The binder covers a largely helical surface of a DUF3310 domain-containing protein from Nocardia, where aromatic and aliphatic side chains lie among charged ones. All structures and binding effects here are computed estimates that experiments would have to confirm.

Target sequence: MARSTERRPLPGDLQARSHRPRHRPALTRGTRHMTDVVNHPAHYTQSRFTCECIDITRHMTFLAGNASKYIWRFAEKNGVEDLRKAAVYLRWAIEDGGTAVLYGRENLVFELVRDHVVLPLYRQPDAAPVYDALVKIGQFSDFEAALELVESAIRDYEAA

Starting binder: MTDQELTTEILLYYPSWAQSMANQFKKMSKEQQIEKAMFIYKYLGGDEELFKEWLKKVIALVKQ

Structure prediction before any mutation:
Amino acid sequence: MARSTERRPLPGDLQARSHRPRHRPALTRGTRHMTDVVNHPAHYTQSRFTCECIDITRHMTFLAGNASKYIWRFAEKNGVEDLRKAAVYLRWAIEDGGTAVLYGRENLVFELVRDHVVLPLYRQPDAAPVYDALVKIGQFSDFEAALELVESAIRDYEAA
Amino acid sequence: MTDQELTTEILLYYPSWAQSMANQFKKMSKEQQIEKAMFIYKYLGGDEELFKEWLKKVIALVKQ
């Protein structure tokens, strides 16, 4: 019975992603993809994840999908304000109980999250720990664990 | 994604998945638990030893 939950950290340990250089607010607004096509046709930044947010959230409940959306986009959108919105949706999901995923789509969403969130995060050990909330929501409907990650990220932003 | 990459990814996330699955199991019926466990067995590539270790961990965490 000596199996520990603290296996070798990177990249499977969410806390092992705490060492990051400088975090930039995701407050850049506007039609970046239009500007990127015109100004950086071959050099614009690749997406952090390997599908569109809607490709996963369309299979989720309203509350879980919105929470996931705000977590997915916060660094490119409104930063900590989007994390605060995600927290609101997570608290509602906790209050309501139930699952993150529409009936009959649990295995589909599990695999989509594996392929397009988990594997990219495994390959990006410096990614913000808050992105693991997407895994907690989509694969496990673990809204409490996701909320803890979101609230920790909010505290980190407010302390900076 | 290769089978080896999938296996490595699963093993690296194994403690986190076990805890979240335990949290989910506490809210599931027995039939839902069985269905989910069968899906995880497939997800682990049918690796019986890894599945037994995962399930044992999940059950222990549910009892905490």

Each mutant is made from, and compared with, the incumbent, meaning the best design so far.

## Mutant 1

The substitutions are asparagine 23 to serine and glutamine 24 to asparagine, in the binder's second helix. Asn23 hydrogen-bonds to target Asp142, and Gln24 rests against target Phe140. Predicted recognition of the target is poorer. No reliable pose emerges; the shorter side chains may fall short of their partners.

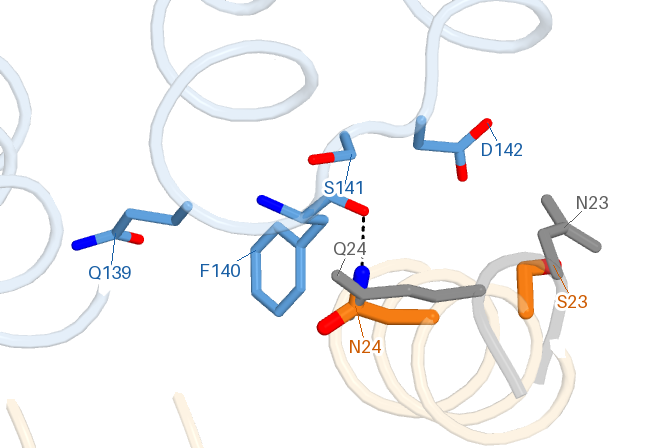
Positions 23 and 24 near target Phe140 and Asp142, with old side chains gray, new ones orange and target residues blue. The close-ups each come from a single predicted structure, whose polar contacts are dashed; a bond that most other predictions lack is treated as absent in the text.

## Mutant 2

Leucine 12, which touches target Tyr122, goes to asparagine, and tyrosine 14, a loop residue without a steady partner, to leucine. In our computational screen, the pair weakens binding. Leu14 reaches target Val118 and Val135, but the binder shifts, losing the Tyr122 contact and its Glu5 salt bridge to target Arg123. Polar asparagine may suit the ring less well.

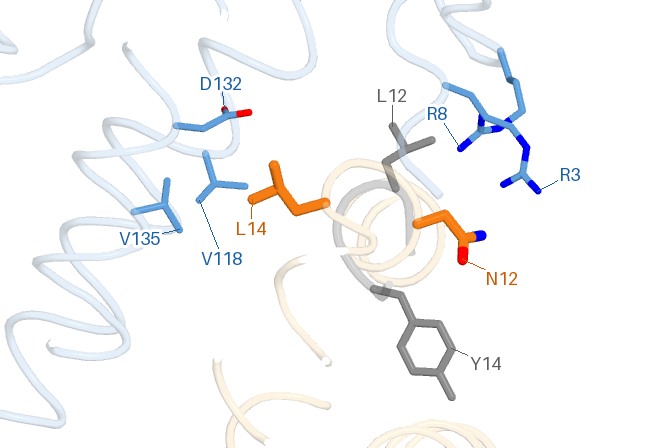
Asn12 and Leu14 with target Arg3, Val118 and Val135, the old binder overlaid on the new pose.

## Mutant 3

Threonine 7 to phenylalanine alters a first-helix residue with no consistent target contact. This variant is expected to bind more tightly than the incumbent, and replaces it. Phe7 lies against target Arg114, and the repositioned binder brings Leu6 onto target Leu119, although the Glu5 salt bridge goes. An aromatic face probably suits arginine's long stem and flat, charged tip.

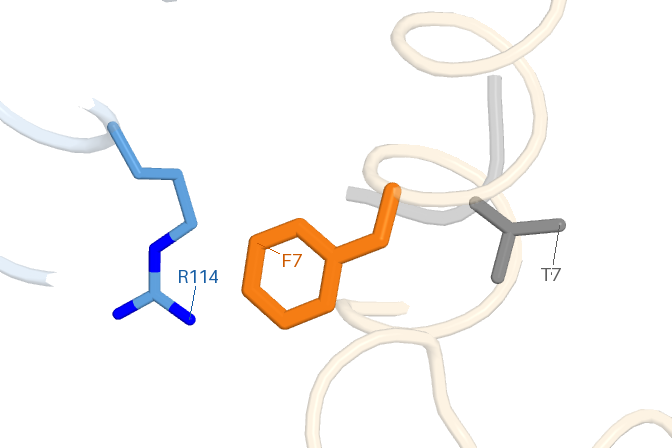
Threonine 7 to phenylalanine beside target Arg114.

## Mutant 4

Glutamate 9, now against target Tyr122, goes to arginine, and proline 15, without a steady contact, to isoleucine. Modelled recognition is far poorer, with no dependable pose. Arginine might be repelled by target Arg123, or proline might be needed to shape the start of the second helix.

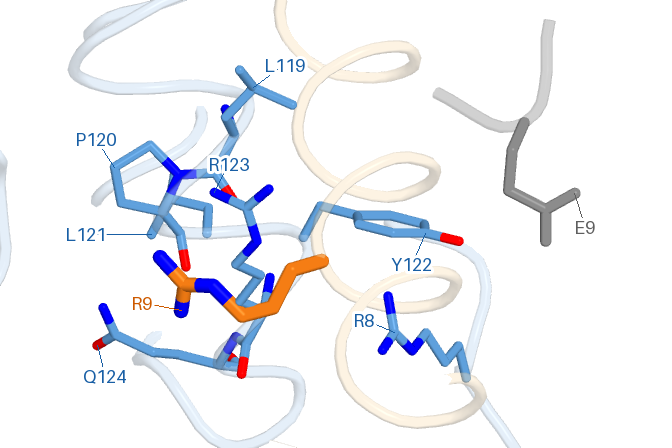
Glutamate 9 to arginine, overlaid on the earlier pose, near target Tyr122 and Arg123.

## Mutant 5

This mutant combines glutamate 9 to leucine with asparagine 23 to valine, at the contacts with target Tyr122 and Asp142, respectively. The screen predicts much weaker binding. Leu9 finds no stable partner, Val23 touches Asp142 but cannot hydrogen-bond to it, and the binder's Lys27 loses its salt bridge to target Glu144. Either position may need its polar group.

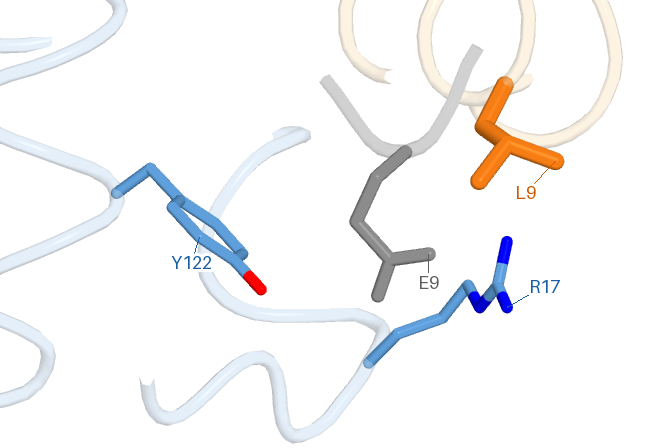
Glutamate 9 to leucine near target Arg17 and Tyr122.

## Mutant 6

Lysine 27 to alanine changes the second-helix residue that pairs with target Glu144. The variant is expected to bind less tightly than the incumbent. Ala27 makes no lasting contact, and the binder's Lys36 loses its hydrogen bond to the backbone of target Gln139 as the pose moves. The charge pair probably helps position the binder.

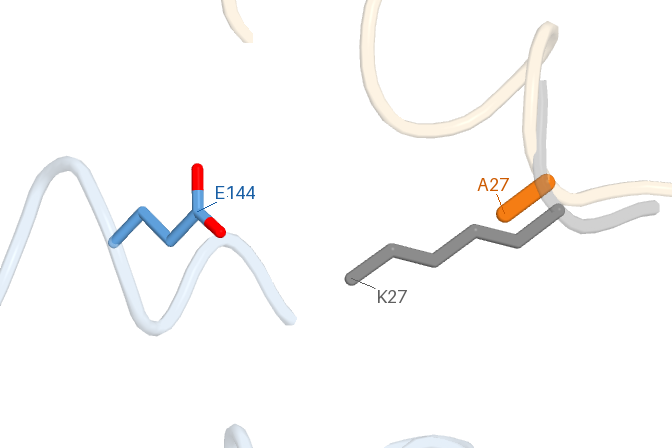
Lysine 27 to alanine opposite target Glu144.

## Mutant 7

Tryptophan 17 and phenylalanine 39 both go to leucine. Trp17 touches target Val135 and Phe140 and hydrogen-bonds to Gln139; Phe39, in the third helix, covers target Asn107 and Phe110. Predicted recognition declines. Leu39 keeps both partners while Leu17 keeps only Phe140, suggesting that the cost lies at position 17.

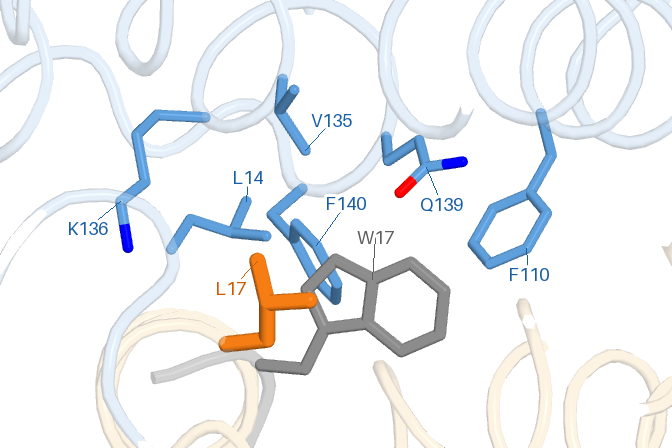
Tryptophan 17 to leucine among target Val135, Gln139 and Phe140.

## Mutant 8

Glutamine 19, which grazes target Asp142, goes to leucine, and tyrosine 43, which lies on target Arg114, to arginine. Computationally, binding weakens sharply, and the placement becomes uncertain. Facing one arginine with another plausibly causes repulsion, though Leu19 may contribute.

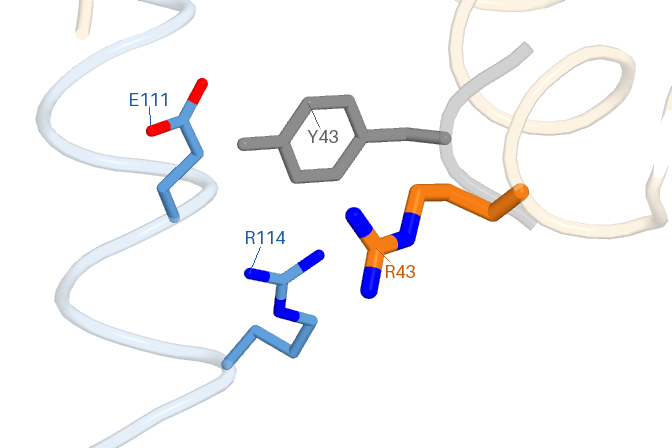
Tyrosine 43 to arginine, overlaid on the earlier pose, near target Glu111 and Arg114.

## Mutant 9

Phenylalanine 39 to serine is a lone substitution over target Asn107 and Phe110. This variant is predicted to bind less tightly. Ser39 only brushes Asn107, and the binder's Tyr43 slips off target Arg114. Serine is probably too small and polar to support this helix against the target.

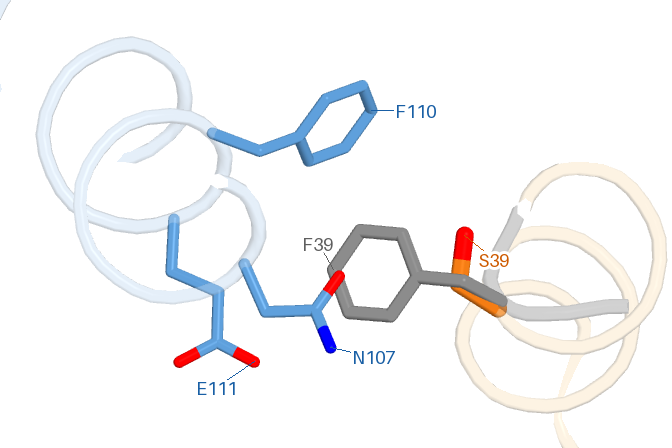
Phenylalanine 39 to serine near target Asn107, Phe110 and Glu111.

## Mutant 10

Methionine 21 to valine changes a second-helix residue resting on target Phe140. Modelled recognition is much poorer. Val21 still touches Phe140, and only the contact of binder Ile40 with target Phe110 disappears, which hardly explains so large an effect. Short, beta-branched valine may fit the helix badly.

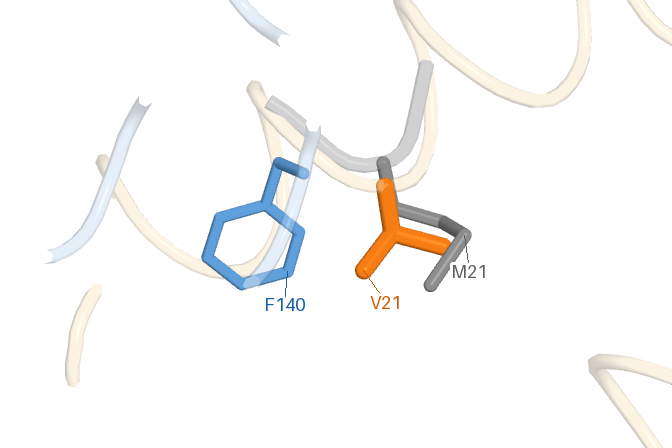
Methionine 21 to valine against target Phe140.

## Mutant 11

Tyrosine 14, now touching target Val118 and hydrogen-bonded to Asp132, goes to serine. Tryptophan 17, beside target Val135, Gln139 and Phe140, goes to tyrosine. The screen predicts stronger binding, making this the incumbent. Ser14 has no steady partner, but Tyr17 retains the Gln139 hydrogen bond and Phe140 contact, and binder Gln24 gains a bond to the Gln139 backbone. Tyrosine seems to preserve tryptophan's mix of ring and polar group, although neither substitution can be credited alone.

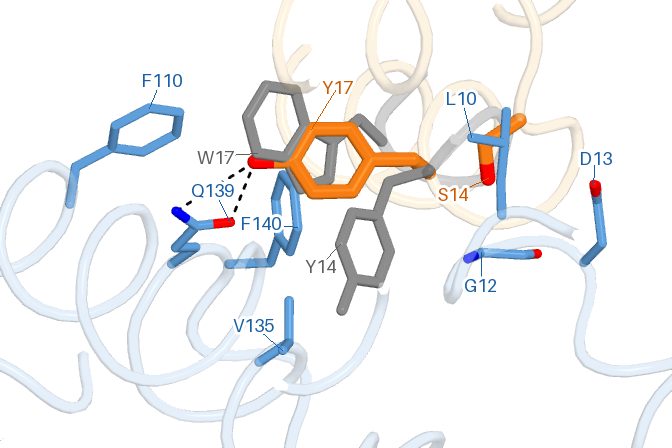
Tyr17 and Ser14 with target Val135, Gln139 and Phe140.

## Mutant 12

Aspartate 3, which touches target Leu119 and pairs with Arg123, goes to tyrosine; tyrosine 13, currently without a stable contact, goes to glutamine. The variant is expected to bind less tightly. Tyr3 keeps Leu119 and Gln13 stays unengaged, so the missing salt bridge is a likely cause.

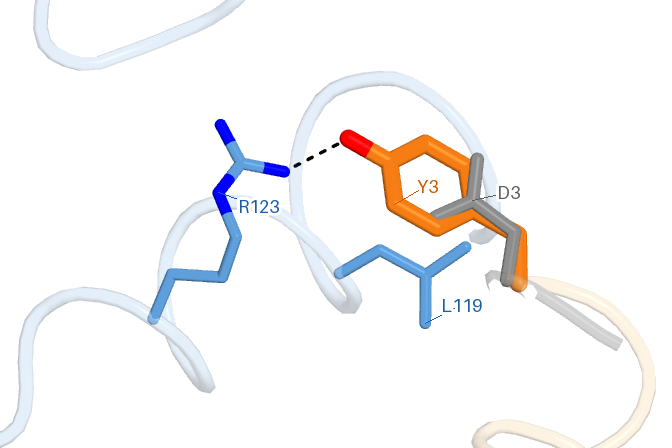
Aspartate 3 to tyrosine beside target Leu119 and Arg123.

## Mutant 13

Isoleucine 40 to phenylalanine alters a third-helix contact with target Phe110. Predicted recognition is poorer. Phe40 still meets Phe110, but binder Lys36 loses that ring and Gln24 loses its bond to the target backbone. The added bulk may push the binder out of position.

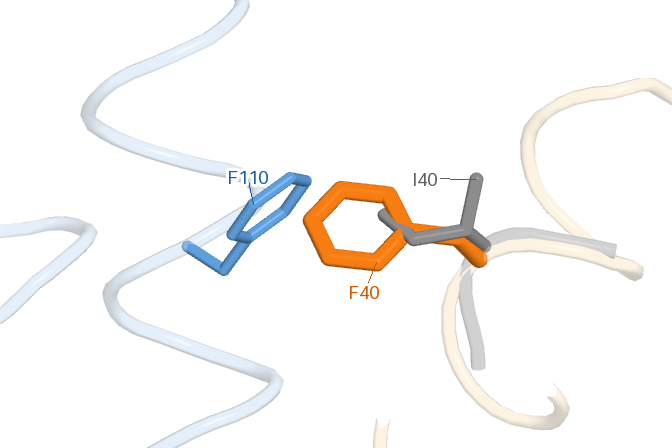
Isoleucine 40 to phenylalanine at target Phe110, the old binder overlaid on the new pose.

## Mutant 14

Phenylalanine 7, on target Phe110 and Arg114, goes to tryptophan, and lysine 36, also on Phe110, to serine. In the screen, computed binding weakens. Trp7 keeps both partners, whereas Ser36 has none. Losing lysine's long hydrocarbon stem may be responsible, though the larger ring could also disturb the fit.

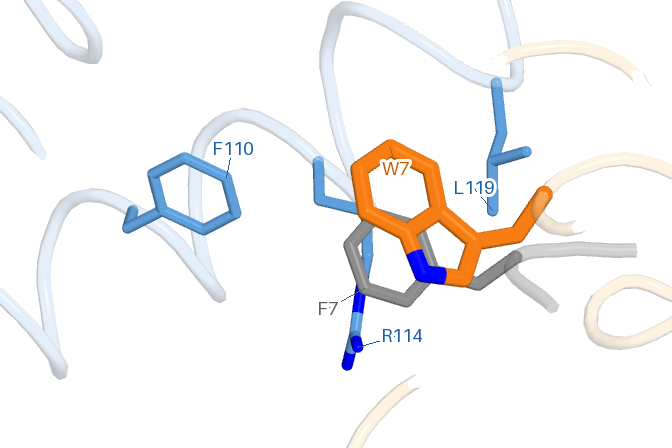
Phenylalanine 7 to tryptophan near target Phe110, Arg114 and Leu119.

## Mutant 15

Tyrosine 13, without a steady partner, goes to tryptophan, and methionine 21, on target Phe140, to phenylalanine. The variant is predicted to bind about as well as the incumbent, which stays. Trp13 remains unengaged. Phe21 spans target Phe110 and Phe140, but binder Lys36 and Ile40 lose Phe110, so gains and losses may cancel.

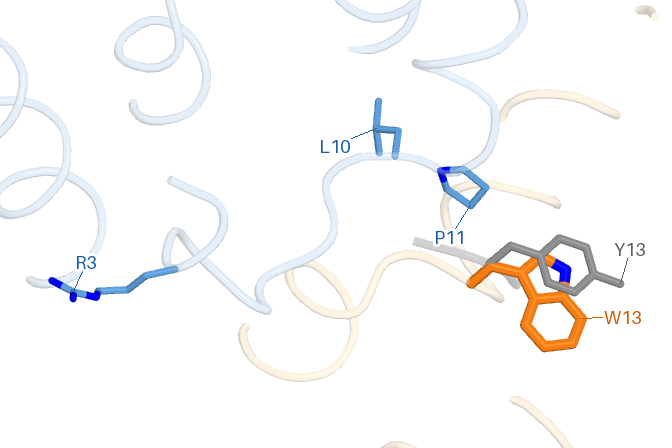
Tyrosine 13 to tryptophan near target Arg3, Leu10 and Pro11.

## Mutant 16

Tyrosine 17, against target Gln139 and Phe140, goes to threonine, and phenylalanine 39, against target Asn107, Phe110 and Glu111, to glutamine. Modelled recognition falls steeply, and no trustworthy pose remains. Exchanging two rings for smaller polar groups probably removes too much nonpolar packing.

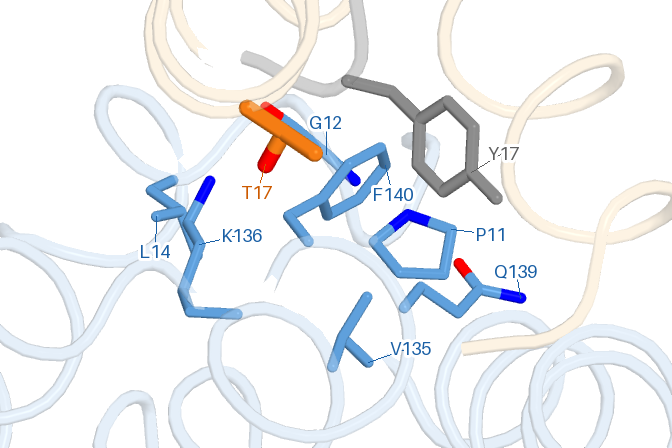
Tyrosine 17 to threonine, overlaid on the earlier pose, near target Val135, Gln139 and Phe140.

## Mutant 17

Leucine 6, touching target Leu119, Tyr122 and Arg123, goes to glutamate, and phenylalanine 39, over target Asn107, Phe110 and Glu111, to leucine. The screen predicts stronger binding, and the pair is carried forward. Glu6 keeps Tyr122 and forms a salt bridge with Arg123. Leu39 touches only Asn107, while binder Ile10 gains target Val118 and Tyr43 gains target Phe110. The charge pair plausibly helps, but neither substitution is tested alone.

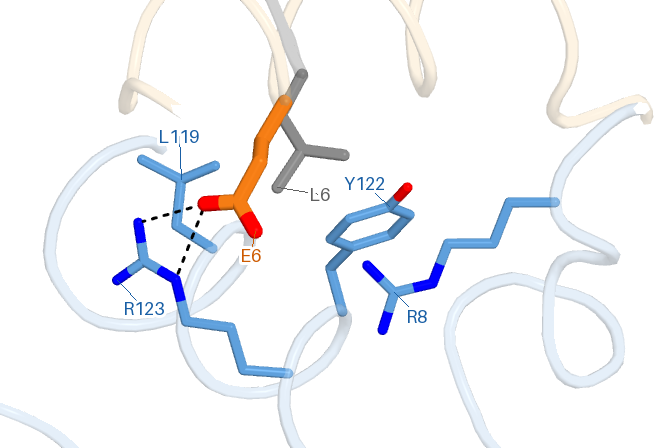
Leucine 6 to glutamate near target Leu119, Tyr122 and Arg123.

## Mutant 18

Glutamate 53 to methionine changes a fourth-helix residue with no regular target contact. The variant is expected to bind about as well as the incumbent, which is retained. Met53 also finds no partner, probably because it lies outside the interface.

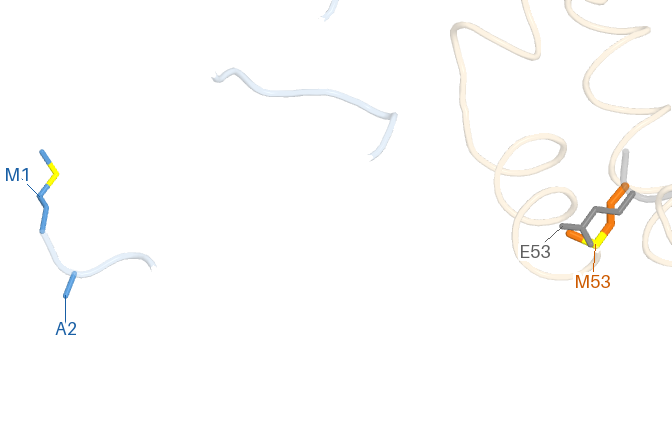
Glutamate 53 to methionine with target Met1 and Ala2.

## What the target wants

The best design is mutant 17, carrying Glu6, Phe7, Ser14, Tyr17 and Leu39. It is predicted to bind far better than the start, through a confidently modelled interface.

Final binder: MTDQEEFTEILLYSPSYAQSMANQFKKMSKEQQIEKAMLIYKYLGGDEELFKEWLKKVIALVKQ

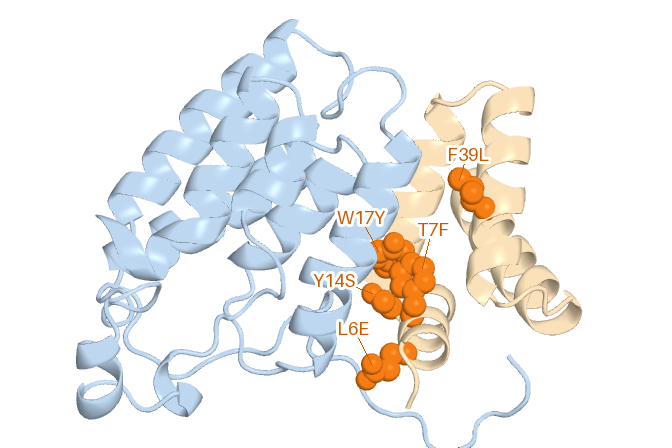
The final complex, with the target pale blue, the binder pale orange and side chains that differ from the start as orange spheres.

In the binder's first helix, the predictions favor acidic residues at 3 and 6 for target Arg123, and phenylalanine at 7 against target Phe110, Arg114 and Val118. In the second, they favor a hydrogen-bonding aromatic at 17 and methionine, or perhaps phenylalanine, at 21, both on target Phe140. Ser16 and Ser20 supply hydrogen bonds to target Lys136, and Gln24 to the backbone of target Gln139. In the third, they favor Lys36 and Tyr43 around target Phe110, with leucine or phenylalanine at 39.

They argue against valine at 21, phenylalanine at 40, serine at 39 and removing the Lys27 side chain. Less certainly, since the evidence comes from paired substitutions, they disfavor replacing Glu9 or Asn23, losing the ring at 17, and placing arginine near the target's own arginines.